# Changing a minibinder against a chagasin domain protein

Our target is the proteinase inhibitor I42 chagasin domain-containing protein from Betaproteobacteria.

Here is its sequence: MSPSRALAVALTALAVAACSSNPAADPWNRAPIVRNTDASIEGRSETVKRGDTLAVHLESNPSTGYRWELTRLAGAAVAQIGIPDYQPETAAGVPRIGAPGHTTFRFRAMQPGTSSIELALRRPWETGVAPAKTVRFEISVP

And here is our starting minibinder: SDYYRMYARYYILNLIERLRELRRRARRGEDPEELRREFREVLDDFLAAKDYFTPEEIREFYRELREVFQ

Co-folded model of the target and the binder:
Amino acid sequence: MSPSRALAVALTALAVAACSSNPAADPWNRAPIVRNTDASIEGRSETVKRGDTLAVHLESNPSTGYRWELTRLAGAAVAQIGIPDYQPETAAGVPRIGAPGHTTFRFRAMQPGTSSIELALRRPWETGVAPAKTVRFEISVP
Amino acid sequence: SDYYRMYARYYILNLIERLRELRRRARRGEDPEELRREFREVLDDFLAAKDYFTPEEIREFYRELREVFQ
């Protein structure tokens, strides 16, 4: 599955979860359920049912040059959906340059098992430099 | 646009704003030695990341750089 197609599905799922679509409908006609978390997932193991998505929202400030990256995805239980996206912090509807916002990574539970994930905050041009932050966690799929 | 491209764009816009602020501080008569030190920091930050900027962005940065000395 291409990252672009997976991202489109994940975005549709998020929109449908906020709307009045018919939740009793055929699962194949429903957006996946999206569970939201943040950096507090560090060191934890989250249980996610097959077909559902875990969205990880991380504080991010692109004006500093630091970028969250997926540096490890081990095991076959989950797949990353699309590429990460950035939502800026706004004031009175106007994006504030230099203010922090959030980057979101999405993982869909594909099959039973466990996957281990590491996300790292770094500047891509600083080779050989340790990440400024890391977030490490597991997803367990029954 | 591309997540990776967006980060580089935000970063150079911040570097340019730092140059513009240095020009404003110079026009207000702030300490020239402090301004020179901070200018060097902006230039070093730009040069470290230069390969991640487009030619248009590099030209934009150099245009703003020249304006600081006017």

Every structure and binding outcome that follows is computed rather than measured.

## Tyr10 to Phe, Tyr11 to Arg, Ala48 to Glu

Evaluated together, these changes greatly hurt predicted binding. On the binder's first helix, Tyr10 starts against target Pro62 and Tyr86, and Tyr11 against target Thr64, Gly65 and Trp125. Ala48, on the second helix, grazes that tryptophan. New charges may suit this uncharged patch poorly, but the mutant has no reliable pose to inspect.

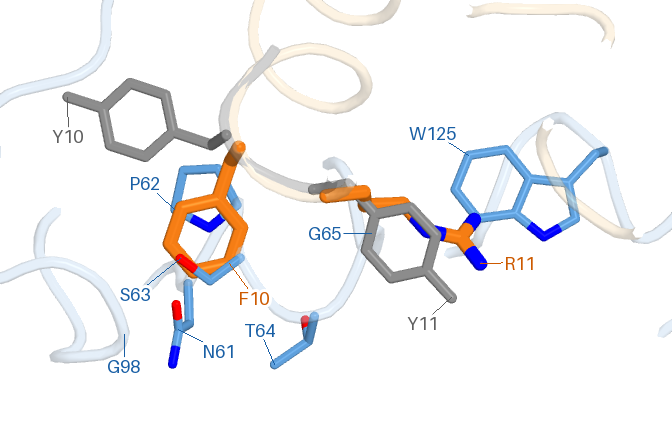
Tyr11 to Arg and Tyr10 to Phe are overlaid on the earlier pose, old side chains gray and new orange, with target residues including Pro62 and Trp125 in blue. The close-ups each come from a single predicted structure, whose polar contacts are dashed; only those that persist from model to model count as bonds in the text.

## Glu38 to Arg, Ala48 to Asp, Asp51 to Arg

In short, predicted binding goes down. Of these second-helix positions, only Ala48 reaches the target, brushing Trp125. Aspartate may be unwelcome beside that ring, though the mutant's placement is uncertain.

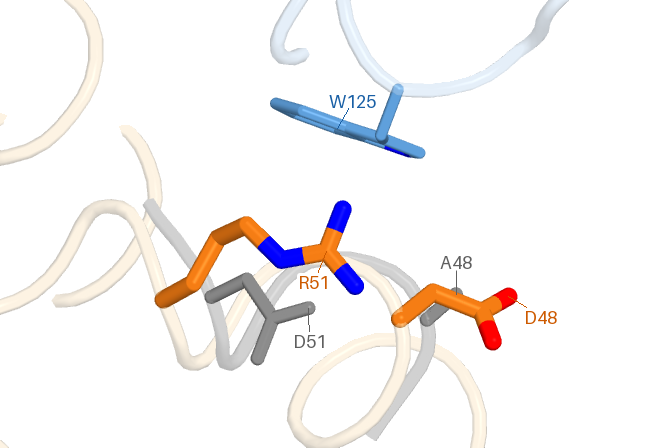
Ala48 to Asp and Asp51 to Arg appear with target Trp125.

## Tyr4 to Trp, Ala48 to Val, Ala49 to Asn, Tyr52 to Gln

Should we adopt these changes, we expect a far weaker hold. Binder Tyr4 originally meets target Arg67, while Ala49 and Tyr52 rest against target Trp125. Polar amides may cover that ring less well, but no dependable pose confirms this.

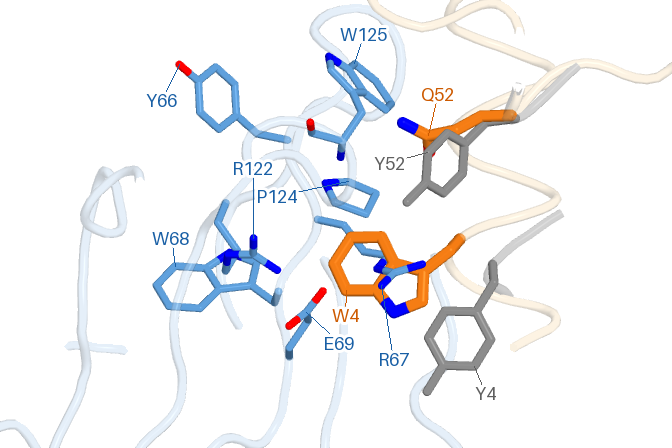
Tyr4 to Trp and Tyr52 to Gln are overlaid on the earlier pose with target Arg67, Pro124 and Trp125.

## Tyr4 to Ser, Met6 to Ala, Ala48 to Phe

This mutant's predicted grip is far looser, and its position unresolved. Shortening binder Tyr4 and Met6 plausibly sacrifices their packing against target Arg67, Pro62 and Tyr86, while phenylalanine may crowd target Trp125.

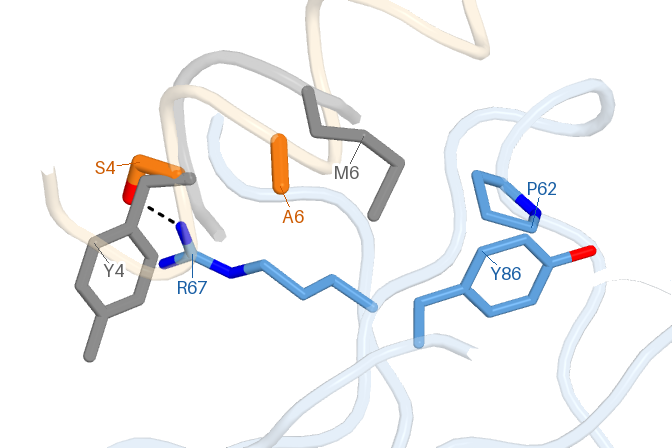
Tyr4 to Ser and Met6 to Ala appear with target Pro62, Arg67 and Tyr86.

## Tyr3 to Met, Tyr7 to Phe, Tyr11 to Asn, Ala48 to Ile

Bearing these changes, the binder is predicted to bind much less strongly. Its Tyr3 originally hydrogen-bonds to the backbone of target Trp68, and its Tyr7 to target Ser60 and Thr103. Both hydroxyls disappear, along with the ring of binder Tyr11. Any of these losses could matter, and no trustworthy pose emerges.

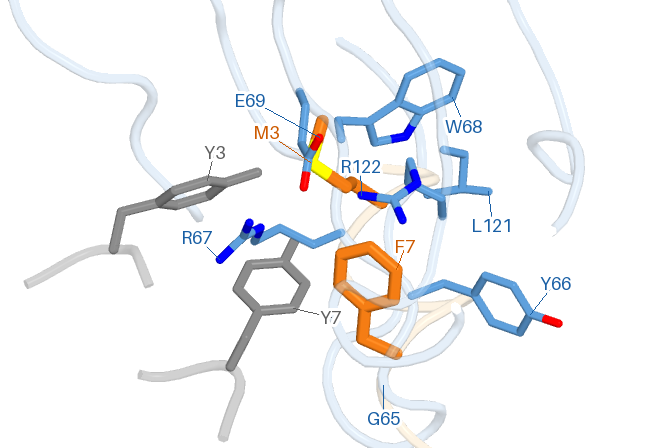
Tyr7 to Phe and Tyr3 to Met are overlaid on the earlier pose with target Tyr66, Arg67 and Trp68.

## Tyr4 to Ala, Asn14 to Met, Tyr52 to Phe

Versus the best design so far, this mutant is predicted to bind about equally well. Binder Ala4 hardly reaches target Arg67, Met14 still meets target Ser63, and Phe52 still covers target Pro124 and Trp125. The ring at position 4 and the hydroxyl at 52 therefore look dispensable. We keep the starting design.

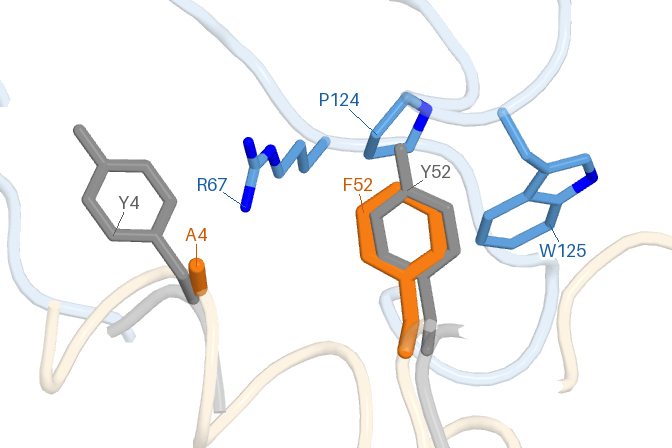
Tyr52 to Phe and Tyr4 to Ala appear with target Arg67, Pro124 and Trp125.

## Ala8 to Tyr, Asn14 to Gln, Glu33 to Arg

On evaluation, this combination badly hurts computed binding. Binder Asn14 originally touches target Ser63, while Ala8 and Glu33 make no lasting contact. A bulky ring at position 8 might obstruct the first helix's approach, but without a reliable pose that remains a guess.

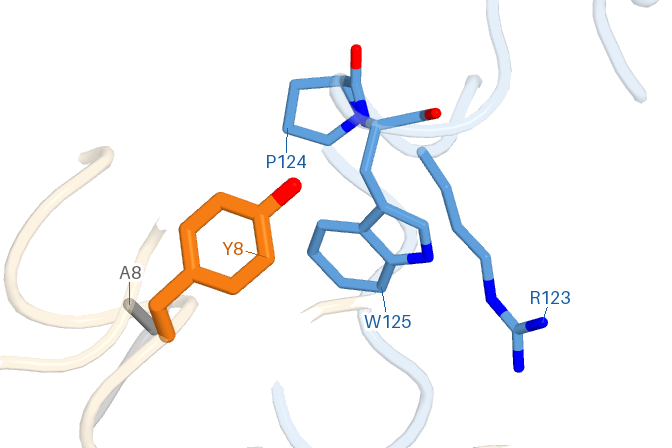
Ala8 to Tyr is overlaid on the earlier pose with target Arg123, Pro124 and Trp125.

## Tyr3 to Lys, Tyr7 to Phe, Tyr10 to Arg, Ala49 to Ile

The direction for predicted binding is steeply downward. Flexible, charged chains replace binder rings that lie against target Pro84, Pro62 and Tyr86, and isoleucine adds bulk beside target Trp125. Poorer packing is plausible, although the mutant cannot be placed with confidence.

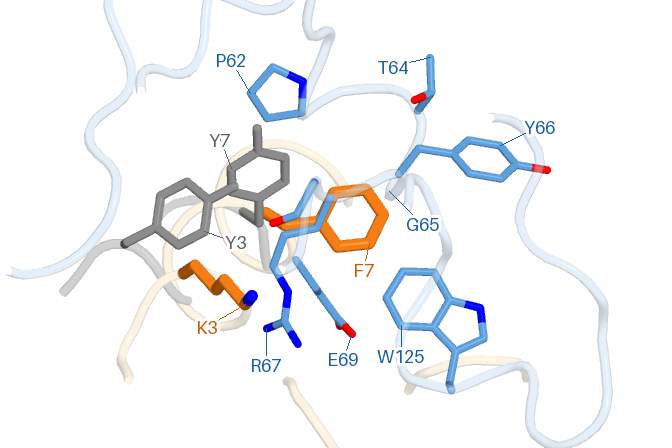
Tyr7 to Phe and Tyr3 to Lys are overlaid on the earlier pose with target Pro62, Arg67 and Trp68.

## Met6 to Arg, Tyr7 to Leu, Ala8 to Ser

If we adopt these changes, we expect a far tighter hold. On the first helix, Arg6 trades methionine's packing for a hydrogen bond to the backbone of target Tyr86. Leu7 gives up tyrosine's hydrogen bonds but nestles against target Pro62, Arg67 and Tyr86. Ser8 adds a hydrogen bond to target Arg67, which binder Tyr3 no longer leans on.

The new polar bonds and leucine's fit may all contribute, and we cannot separate them. This becomes the best design so far.

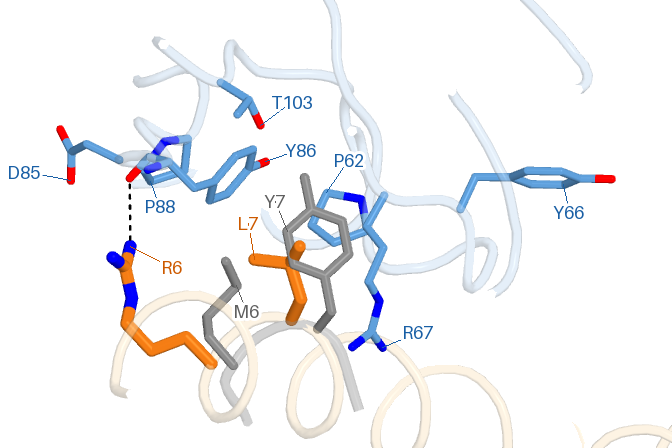
Tyr7 to Leu and Met6 to Arg appear with target Pro62, Arg67 and Tyr86.

## Asp2 to Pro, Tyr3 to Met, Tyr10 to Leu

Here the modelled grip is looser. In the binder's opening loop, Pro2 only grazes target Ile83, as aspartate does. Met3 keeps some packing but loses the hydrogen bond to target Trp68. Leu10 retains target Pro62 while losing Tyr86 and Ile97. Hydrophobic character alone seems insufficient to replace this pair of tyrosines.

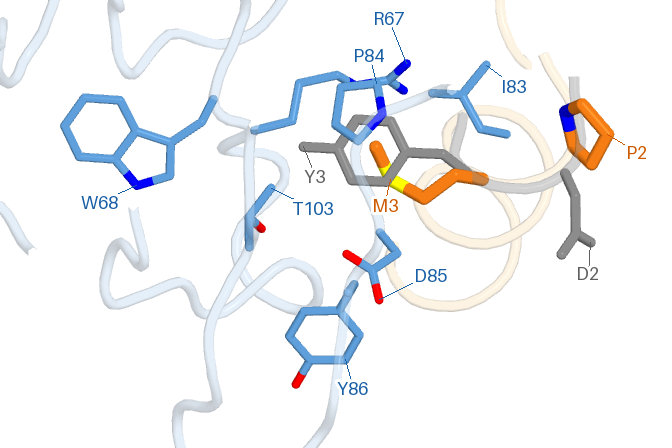
Tyr3 to Met and Asp2 to Pro appear with target Trp68, Ile83 and Pro84.

## Leu7 to Met, Tyr52 to Glu, Tyr62 to Arg

With these changes, the binder is predicted to bind more strongly. Met7 keeps leucine's partners, perhaps fitting them better through its flexibility. Glu52 loses target Pro124, stays against Trp125 and forms a salt bridge with target Arg67. Binder position 62, on the third helix, has no steady contact either way. We carry all three forward without knowing which helps.

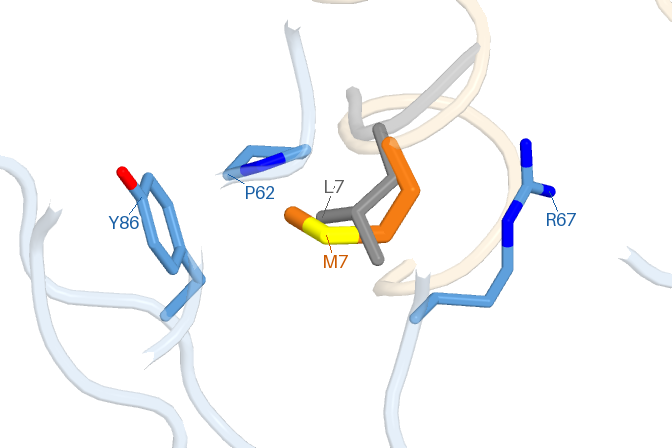
Leu7 to Met appears with target Pro62, Arg67 and Tyr86.

## Tyr3 to Phe, Tyr10 to Phe, Tyr11 to Gln

Against the best design so far, this mutant is predicted to be much weaker, and it has no convincing pose. Binder Phe3 lacks the hydroxyl for bonding to target Trp68, Phe10 also loses a hydroxyl, and Gln11 offers no ring to target Trp125. These losses may add up.

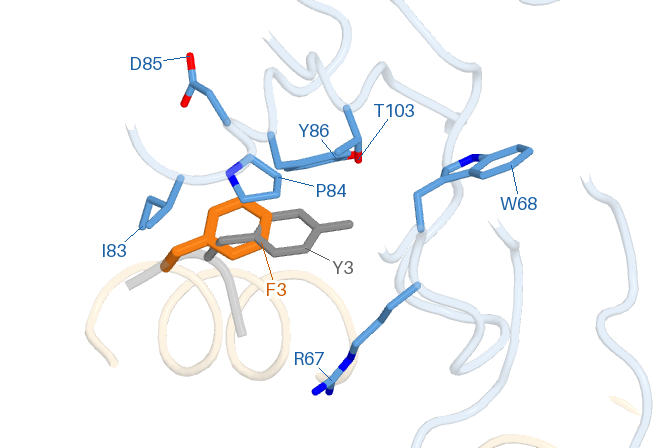
Tyr3 to Phe appears with target Trp68, Pro84 and Thr103.

## Ser1 to Asp, Phe39 to Lys, Glu52 to Tyr, Glu67 to Arg

Evaluated as a set, these changes help predicted binding. Restoring binder Tyr52 gives up the salt bridge and puts a ring back against target Pro124 and Trp125, so that bridge appears unnecessary. The binder's new Asp1, Lys39 and Arg67 make no steady target contact, leaving any contribution from them unexplained. All four changes go forward.

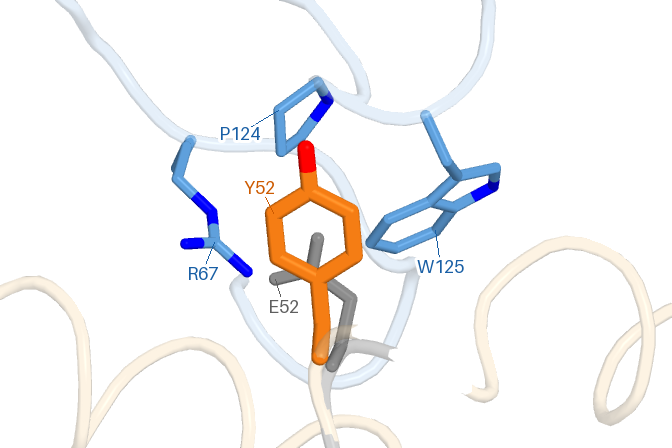
Glu52 to Tyr appears with target Arg67, Pro124 and Trp125.

## Arg6 to Lys, Met7 to Asp, Tyr10 to Trp

In brief, computed binding falls sharply. Binder Lys6 keeps the charge but loses arginine's hold on target Tyr86. Asp7 also loses that residue and puts a charge against target Pro62, while binder Ser8 loses its hydrogen bond. Trp10 reaches further, to target Pro88 and Ile97, apparently without compensating.

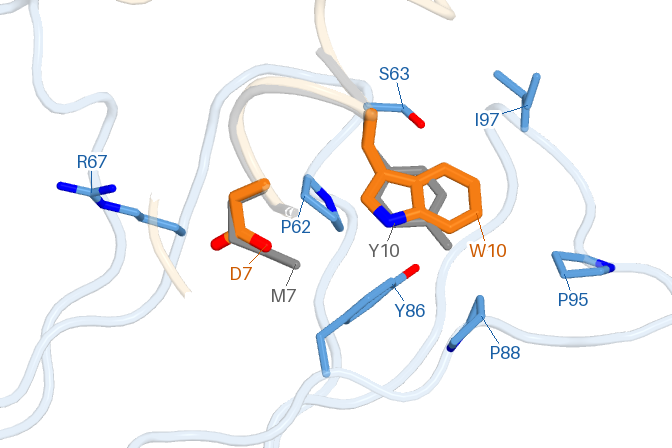
Tyr10 to Trp and Met7 to Asp appear with target Pro62, Tyr86, Pro88 and Ile97.

## Ser8 to Pro, Tyr10 to Phe, Ala49 to Val

Should these changes go in, the predicted hold is far weaker. Binder Pro8 loses serine's hydrogen bond to target Arg67 and may distort the first helix. Phe10 and Val49 keep the same partners. Binder Tyr4 gains contacts while Asn14 loses its bond to the backbone of target Ser63, suggesting that the helix shifts.

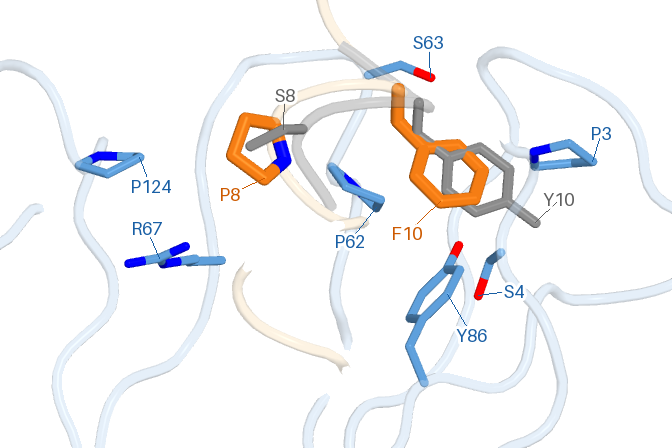
Tyr10 to Phe and Ser8 to Pro appear with target Pro62, Arg67 and Tyr86.

## Tyr10 to Trp, Ala48 to Gly, Ala49 to Lys

Carrying these changes, the binder is expected to bind much less strongly. Trp10 adds target Pro88, Pro95 and Ile97 as partners, yet binder Arg6 and Asn14 lose their hydrogen bonds to the target backbone. Gly48 may loosen the second helix, and Lys49 brings bulk and charge to target Trp125. A wider contact surface need not mean a better fit.

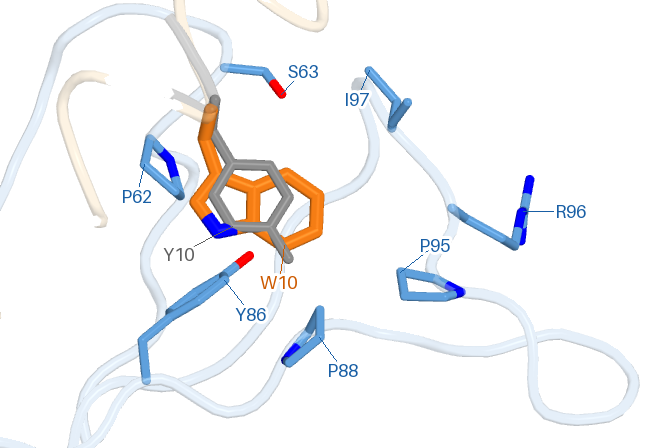
Tyr10 to Trp appears with target Tyr86, Pro88, Pro95 and Ile97.

## The design we finish with

The overall best carries Ser1 to Asp, Met6 to Arg, Tyr7 to Met, Ala8 to Ser, Phe39 to Lys, Tyr62 to Arg and Glu67 to Arg. Its interface is confidently modelled, and its predicted binding is far better than at the start.

Here is its sequence: DDYYRRMSRYYILNLIERLRELRRRARRGEDPEELRREKREVLDDFLAAKDYFTPEEIREFRRELRRVFQ

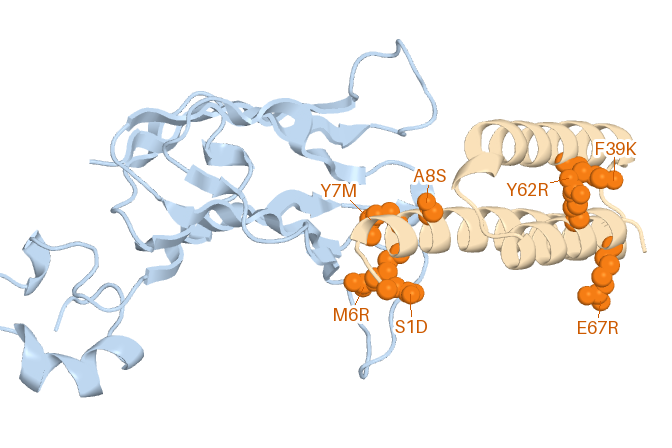
The final complex shows the target in pale blue and the binder in pale orange, with side chains that differ from the start as orange spheres.

## What this target wants

The predictions favor a first helix that combines rings with well-placed hydrogen bonds. Binder Tyr3 bonds to the backbone of target Trp68, Tyr10 covers target Pro62 and Tyr86, and Tyr11 meets target Thr64, Gly65 and Trp125. Between them, the favored set is Arg6 for the backbone of target Tyr86, a nonpolar methionine or leucine at 7, and Ser8 for target Arg67.

On the second helix, they favor a small Ala49 and an aromatic ring at 52 beside target Trp125, although glutamate at 52 also appears workable. Binder positions 4 and 14 show some tolerance.

They disfavor replacing binder Tyr3, Tyr10, Tyr11, Ala48 or Ala49, and introducing aspartate at 7 or proline at 8. Because every mutant combines several changes, each of these preferences remains an inference.